Engineer: The target is thiol reductase thioredoxin from a Deltaproteobacteria bacterium: MGIFDWFKAADGVRPAAIRTLPQWQEQVKKAENPVILEVWSDNCPPCRRMVPVLDKVASRYAGRVTVVTVGTDADLALLRMLQVRSTPTVVIYDRGEELGRMVGFRPEGWFHQMIEAEFPSATA

The starting binder is: QDYVLPANDSDDSAETARRALEAGQESFRKSRSLAELLARELRENYGIEVVMEPLPDGGVVLRPAQ

Analyst: Every structure and every effect on binding here is a computed prediction, not a measurement.

Engineer: Are the binder substitutions E26Y/L38Y tolerated without loss of affinity?

Analyst: No, predicted affinity falls sharply. In the starting binder, E26 on the first strand lies against the target's M102 and V103, while L38 on the second helix grazes its M102 and R106. The variant cannot be placed reliably. Two large rings may crowd this patch, but neither can be blamed individually.

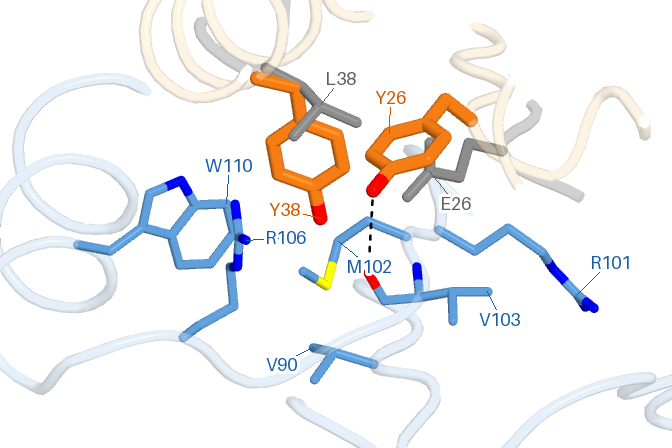
E26Y/L38Y near the target's M102, V103 and R106, with old side chains gray, new ones orange and target residues blue. The close-ups each come from a single predicted structure, whose polar contacts are dashed; the discussion ignores those that don't recur across predictions.

Engineer: Is E26F/R43L worse at binding than the starting design?

Analyst: No, it is predicted to be better and becomes the incumbent. F26 loses the glutamate's hydrogen bond to the target's V103 backbone but stays against M102 and V103, greasy side chains that plausibly prefer a ring to a charge. Position 43 makes no lasting target contact either way, although its contribution is not isolated.

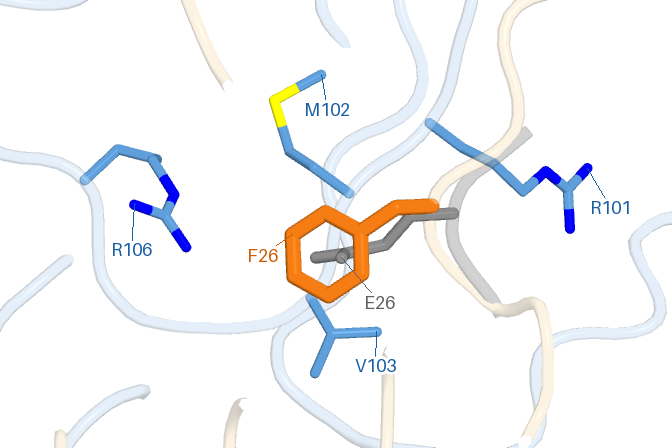
E26F beside the target's M102 and V103.

Engineer: What is the net effect of D11S/L34F?

Analyst: A large predicted loss. The binder's loop residue D11 only brushes the target's P46, whereas L34, in the second helix, nestles among the target's I92, W110 and M114. No reliable binding mode emerges. Phenylalanine may overfill that hydrophobic site, though D11S could also contribute.

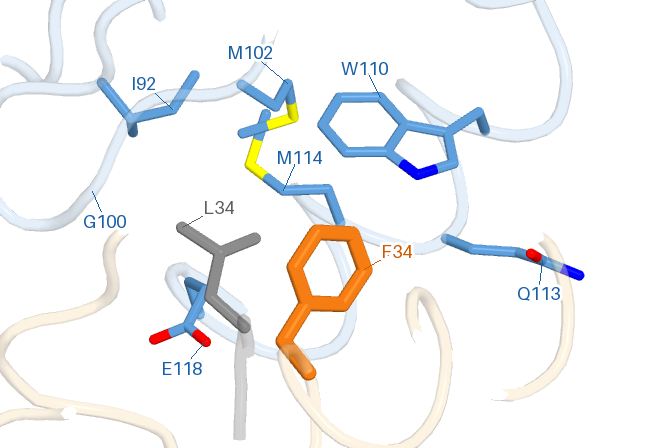
L34F among the target's I92, W110 and M114.

Engineer: If I introduce A7P/E41F, what happens to binding?

Analyst: Predicted binding increases, and both substitutions carry forward. On the second helix, E41 forms a salt bridge with the target's R106 and a hydrogen bond with its W110. F41 trades these for packing against R106, P107 and W110, a surface well suited to a ring. P7 loses alanine's faint contact with the target's T87, but might help by stiffening its loop.

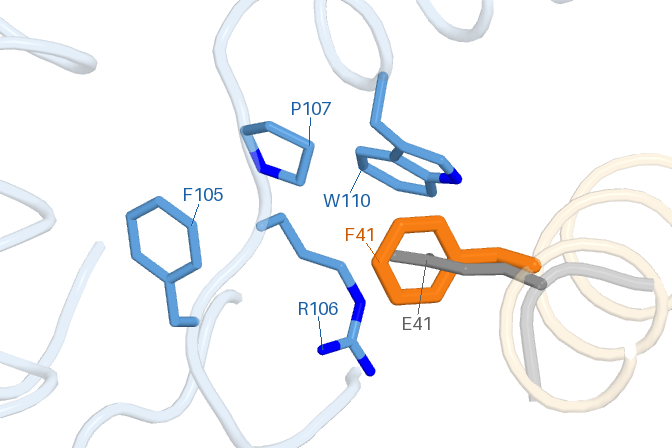
E41F beside the target's R106, P107 and W110.

Engineer: True or false: N8L/G24W would outperform the incumbent.

Analyst: False, it is predicted to underperform badly and has no dependable placement. The binder's N8 touches the target's C44 and P46 and hydrogen-bonds to its T87 backbone, which a leucine side chain cannot do. G24, near the target's R85, may give its loop flexibility that tryptophan lacks. Either substitution could be responsible.

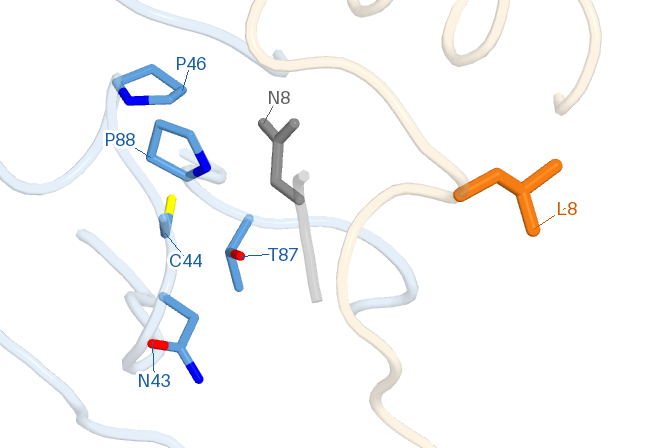
N8L, overlaid on the earlier design's pose, near the target's C44, P46 and T87.

Engineer: Is A20P/F26L tolerated?

Analyst: No, much of the predicted affinity is lost. L26 keeps contact with the target's M102 but loses V103. P20 still touches that valine, yet proline may distort the binder's first helix. Consistent with this, the binder's nearby A23 and Q25 lose backbone-mediated hydrogen bonds with the target's R85 and S86.

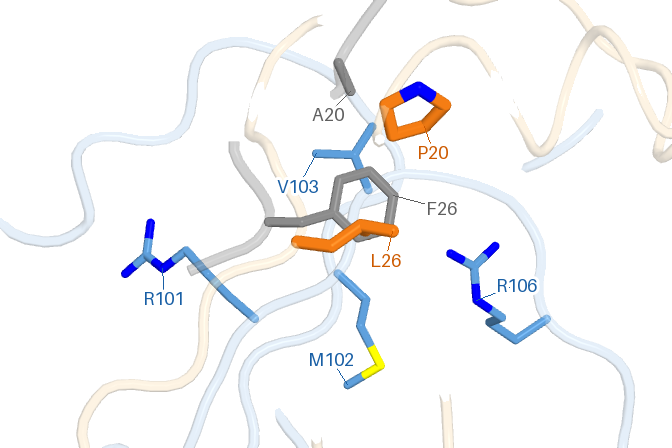
A20P/F26L near the target's M102 and V103.

Engineer: Is P7S/S13I a worse binder than the incumbent?

Analyst: No, the predictions are about equivalent, so the incumbent stays. S7 makes only glancing contacts around the target's S41 and T87. On the first helix, S13I exchanges a hydrogen bond to the target's R49 for hydrophobic contact with its F105, possibly an even trade.

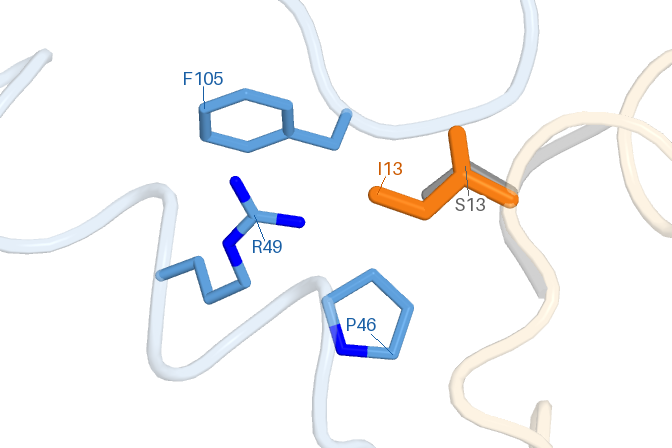
S13I near the target's R49 and F105.

Engineer: What does S27T/S33R do to binding overall?

Analyst: It gives a predicted net gain, making this the incumbent. T27 preserves serine's backbone pairing with the target's R101. On the second helix, S33 hydrogen-bonds to the target's E118, while the longer, positive R33 forms a salt bridge with it and also reaches A117. That makes arginine the likelier contributor, though the substitutions come together.

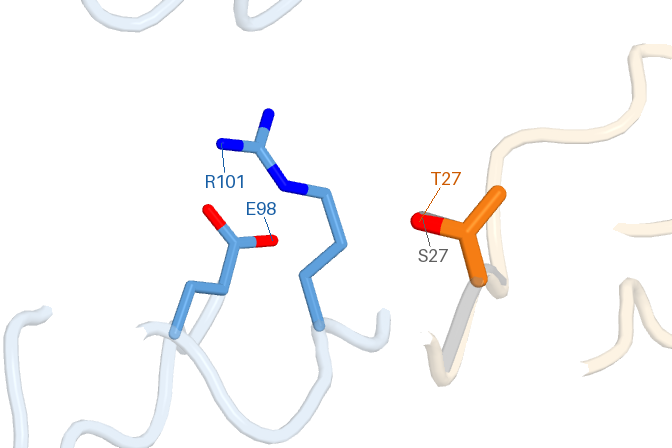
S27T beside the target's E98 and R101.

Engineer: Suppose I introduce P6D/A20L. What happens?

Analyst: Predicted binding decreases greatly. The binder's P6 rests against the target's R85, but D6 makes no lasting contact despite its complementary charge. In the same loop, Y3 and N8 lose hydrogen bonds to the target's backbone. L20 still meets the target's V103 but may be too bulky there, so both substitutions are suspects.

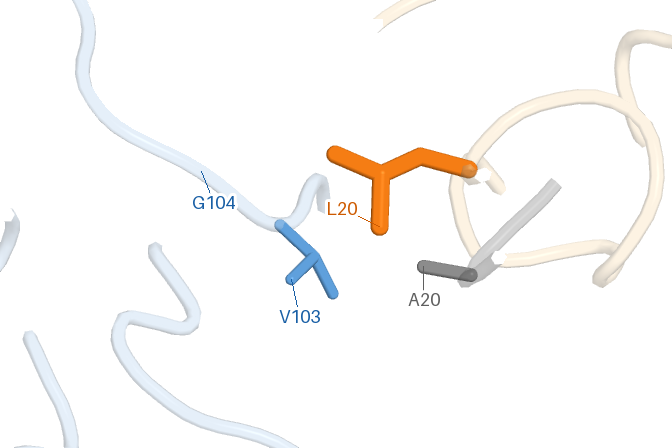
A20L beside the target's V103 and G104.

Engineer: True or false: D9T would beat the incumbent.

Analyst: False, the predictions roughly tie, and D9 stays. Either side chain only skims the target's N43 and P45, so the charge at this loop position seems to matter little.

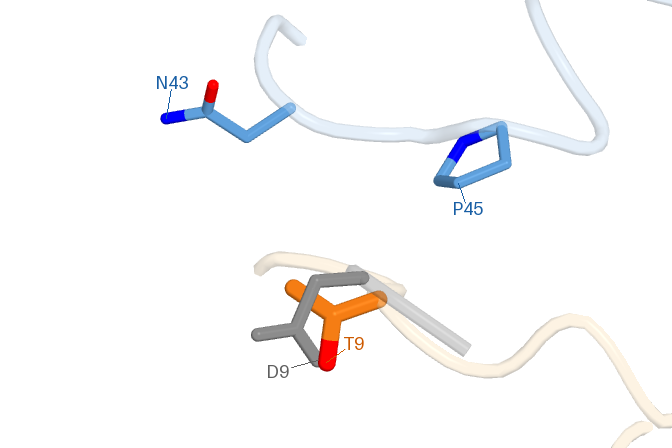
D9T near the target's N43 and P45.

Engineer: Is L38N tolerated without loss of affinity?

Analyst: Yes, predicted affinity even improves, and N38 joins the incumbent. Leucine lies against the target's M102 and W110. Asparagine gives up W110, keeps M102 and adds a hydrogen bond to the target's R106. This lone substitution suggests that a compact polar group suits the boundary between hydrophobic surface and arginine.

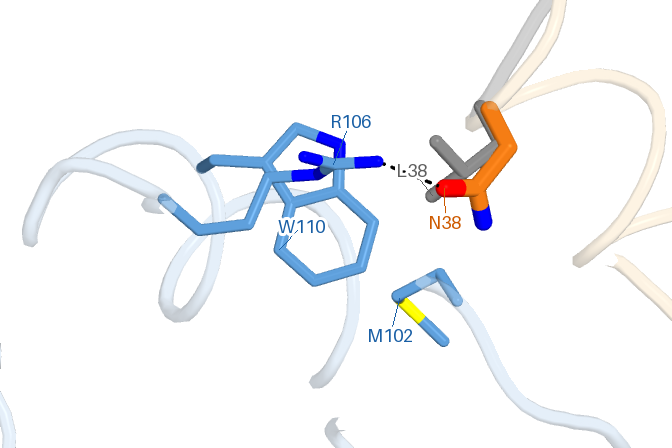
L38N among the target's M102, R106 and W110.

Engineer: Does Q1R/F26H bind worse than the incumbent?

Analyst: No, it is modelled as about equivalent and is not kept. H26 preserves contact with the target's M102 and V103, suggesting that a more polar flat ring can serve. At the binder's tip, R1 loses only glutamine's faint contacts with the target's L76 and R80.

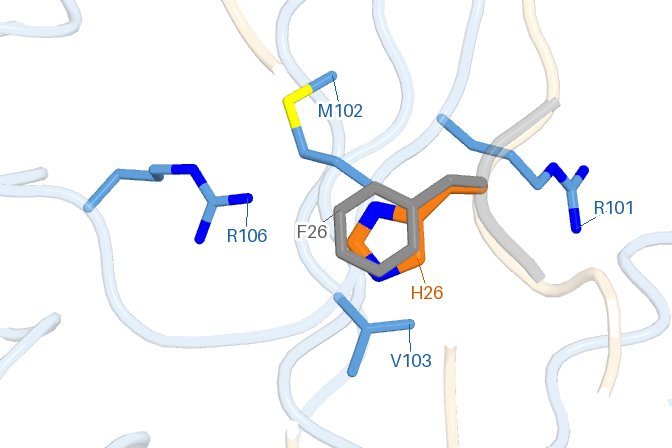
F26H beside the target's M102 and V103.

Engineer: What is the net effect of T27A?

Analyst: Essentially none is predicted, so T27 remains. Alanine pairs with the target's R101 through the backbone just as threonine does. The side chain seems unimportant, which supports crediting S33R for the earlier gain.

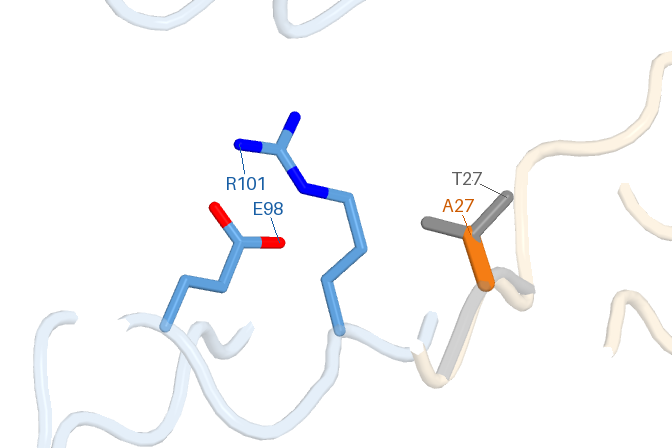
T27A beside the target's E98 and R101.

Engineer: What happens to binding with P7E/N38D?

Analyst: Predicted binding stays put, as does the incumbent. D38 retains contact with the target's M102, forms a salt bridge with its R106 and hydrogen-bonds to its W110. E7 remains peripheral. The cost of stripping water from a charged group may offset the new bonds.

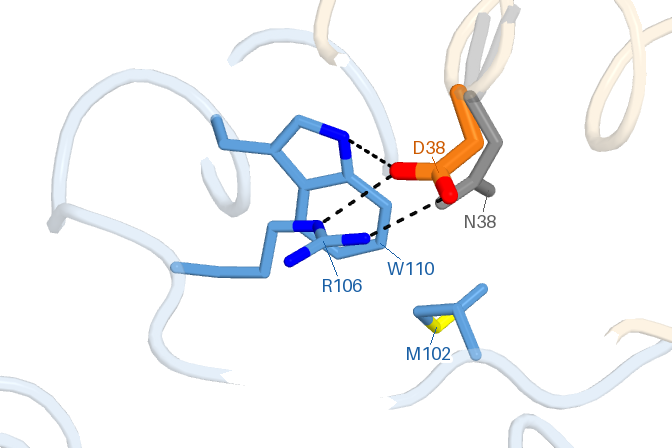
N38D among the target's M102, R106 and W110.

Engineer: True or false: Y3L/F41W would outperform the incumbent.

Analyst: False, they are predicted to be about level, so neither substitution is kept. W41 covers the target's R106, P107 and W110, like phenylalanine. L3 loses tyrosine's contacts with the target's L76 and L79 and its hydrogen bond to the V84 backbone. Either those matter little or W41 compensates.

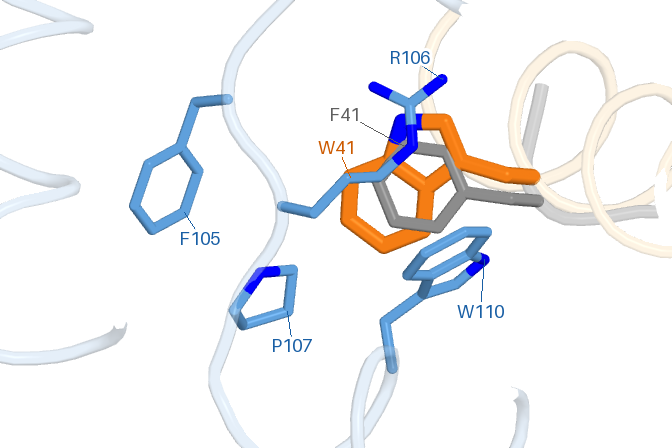
F41W beside the target's R106, P107 and W110.

Engineer: Does affinity survive A20V/F26R?

Analyst: No, the predicted loss is large. R26 hydrogen-bonds to the target's V103 backbone, but loses the ring's hydrophobic contacts and brings positive charge near the target's R106. Repulsion is a plausible cause. V20 still touches V103, though a branched side chain could also strain the binder's helix.

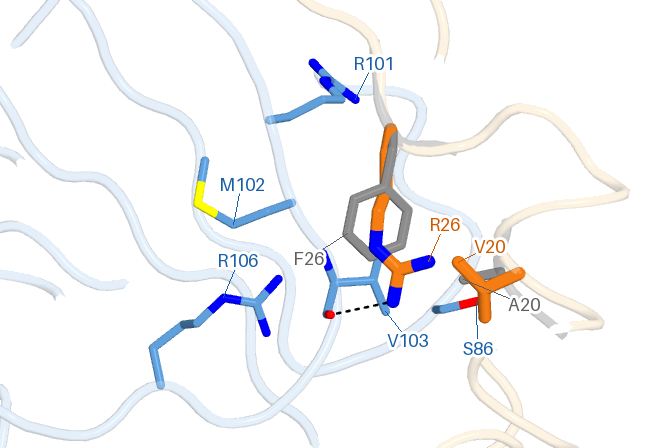
A20V/F26R near the target's M102, V103 and R106.

Engineer: Is F26G/K30Y worse than the incumbent?

Analyst: Yes, it is predicted to be worse. G26 has no side chain to cover the target's M102 and V103. In the loop after the strand, Y30 still touches the target's L99 but loses lysine's backbone pairing with it and contact with E98. Both changes plausibly loosen this stretch.

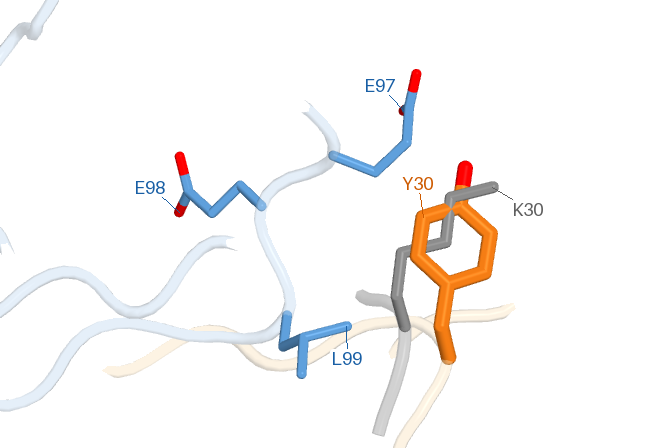
K30Y beside the target's E97, E98 and L99.

Engineer: What is the net effect of N38W?

Analyst: A large loss in predicted binding. Tryptophan presses against the target's M102 and R106 but forfeits the hydrogen bond to that arginine. Leucine also lacks that bond, so excess bulk may add to the penalty, which would fit the earlier variant containing L38Y.

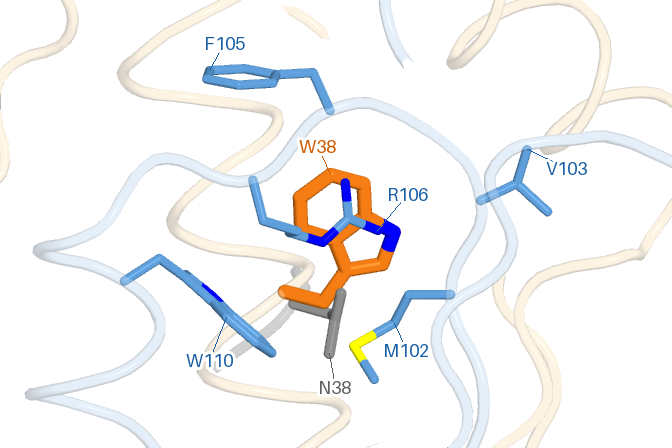
N38W among the target's M102, R106 and W110.

Engineer: If I introduce Y3F, what happens to binding?

Analyst: Predicted binding hardly moves, and Y3 stays. Without the hydroxyl, F3 loses the hydrogen bond to the target's V84 backbone and only grazes its L76 and L79. Together with the Y3L variant, this suggests those contacts are dispensable.

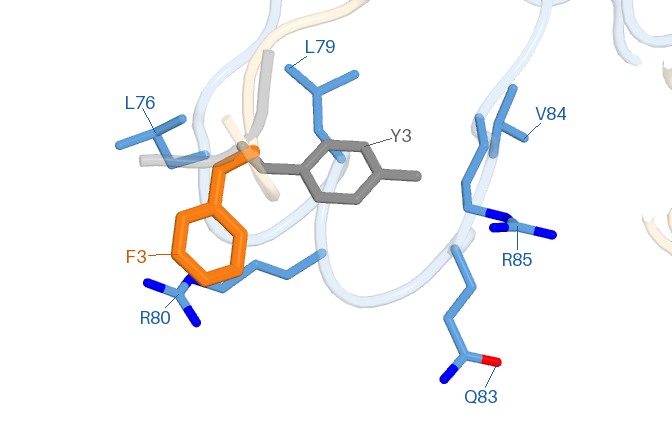
Y3F near the target's L76, L79 and V84.

Engineer: Which design is best overall?

Analyst: The incumbent, carrying A7P/E26F/S27T/S33R/L38N/E41F/R43L. It has a confidently modelled interface and is predicted to bind far better than the starting design. Its sequence is: QDYVLPPNDSDDSAETARRALEAGQFTFRKSRRLAELNARFLLENYGIEVVMEPLPDGGVVLRPAQ

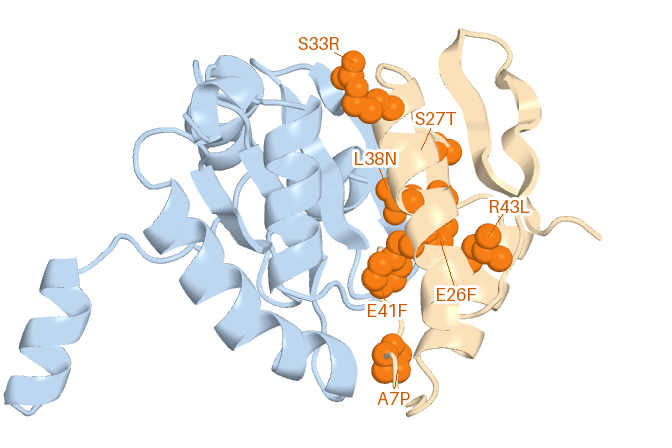
The final complex, with the target pale blue, the binder pale orange and side chains that differ from the start as orange spheres.

Engineer: What does this target want from a binder?

Analyst: The predictions favor backbone pairing from binder positions 27 to 30 along the target's L99 and R101, with phenylalanine or histidine at 26 covering its M102 and V103. On the binder's second helix, they favor leucine at 34 against the target's I92, W110 and M114, and an aromatic residue at 41 against its R106, P107 and W110. Position 38 suits asparagine or aspartate facing the target's R106, and position 33 probably suits arginine near its E118.

The binder's L5, P6 and N8 hold a further patch around the target's L79, R85 and T87, although L5 is untested. Binder positions 3, 7, 9 and 27 appear forgiving.

The clearest thing to avoid is a bulky ring at 38. Evidence from paired substitutions also argues against enlarging A20 or L34, placing arginine, leucine or glycine at 26, and replacing P6, N8, G24 or K30.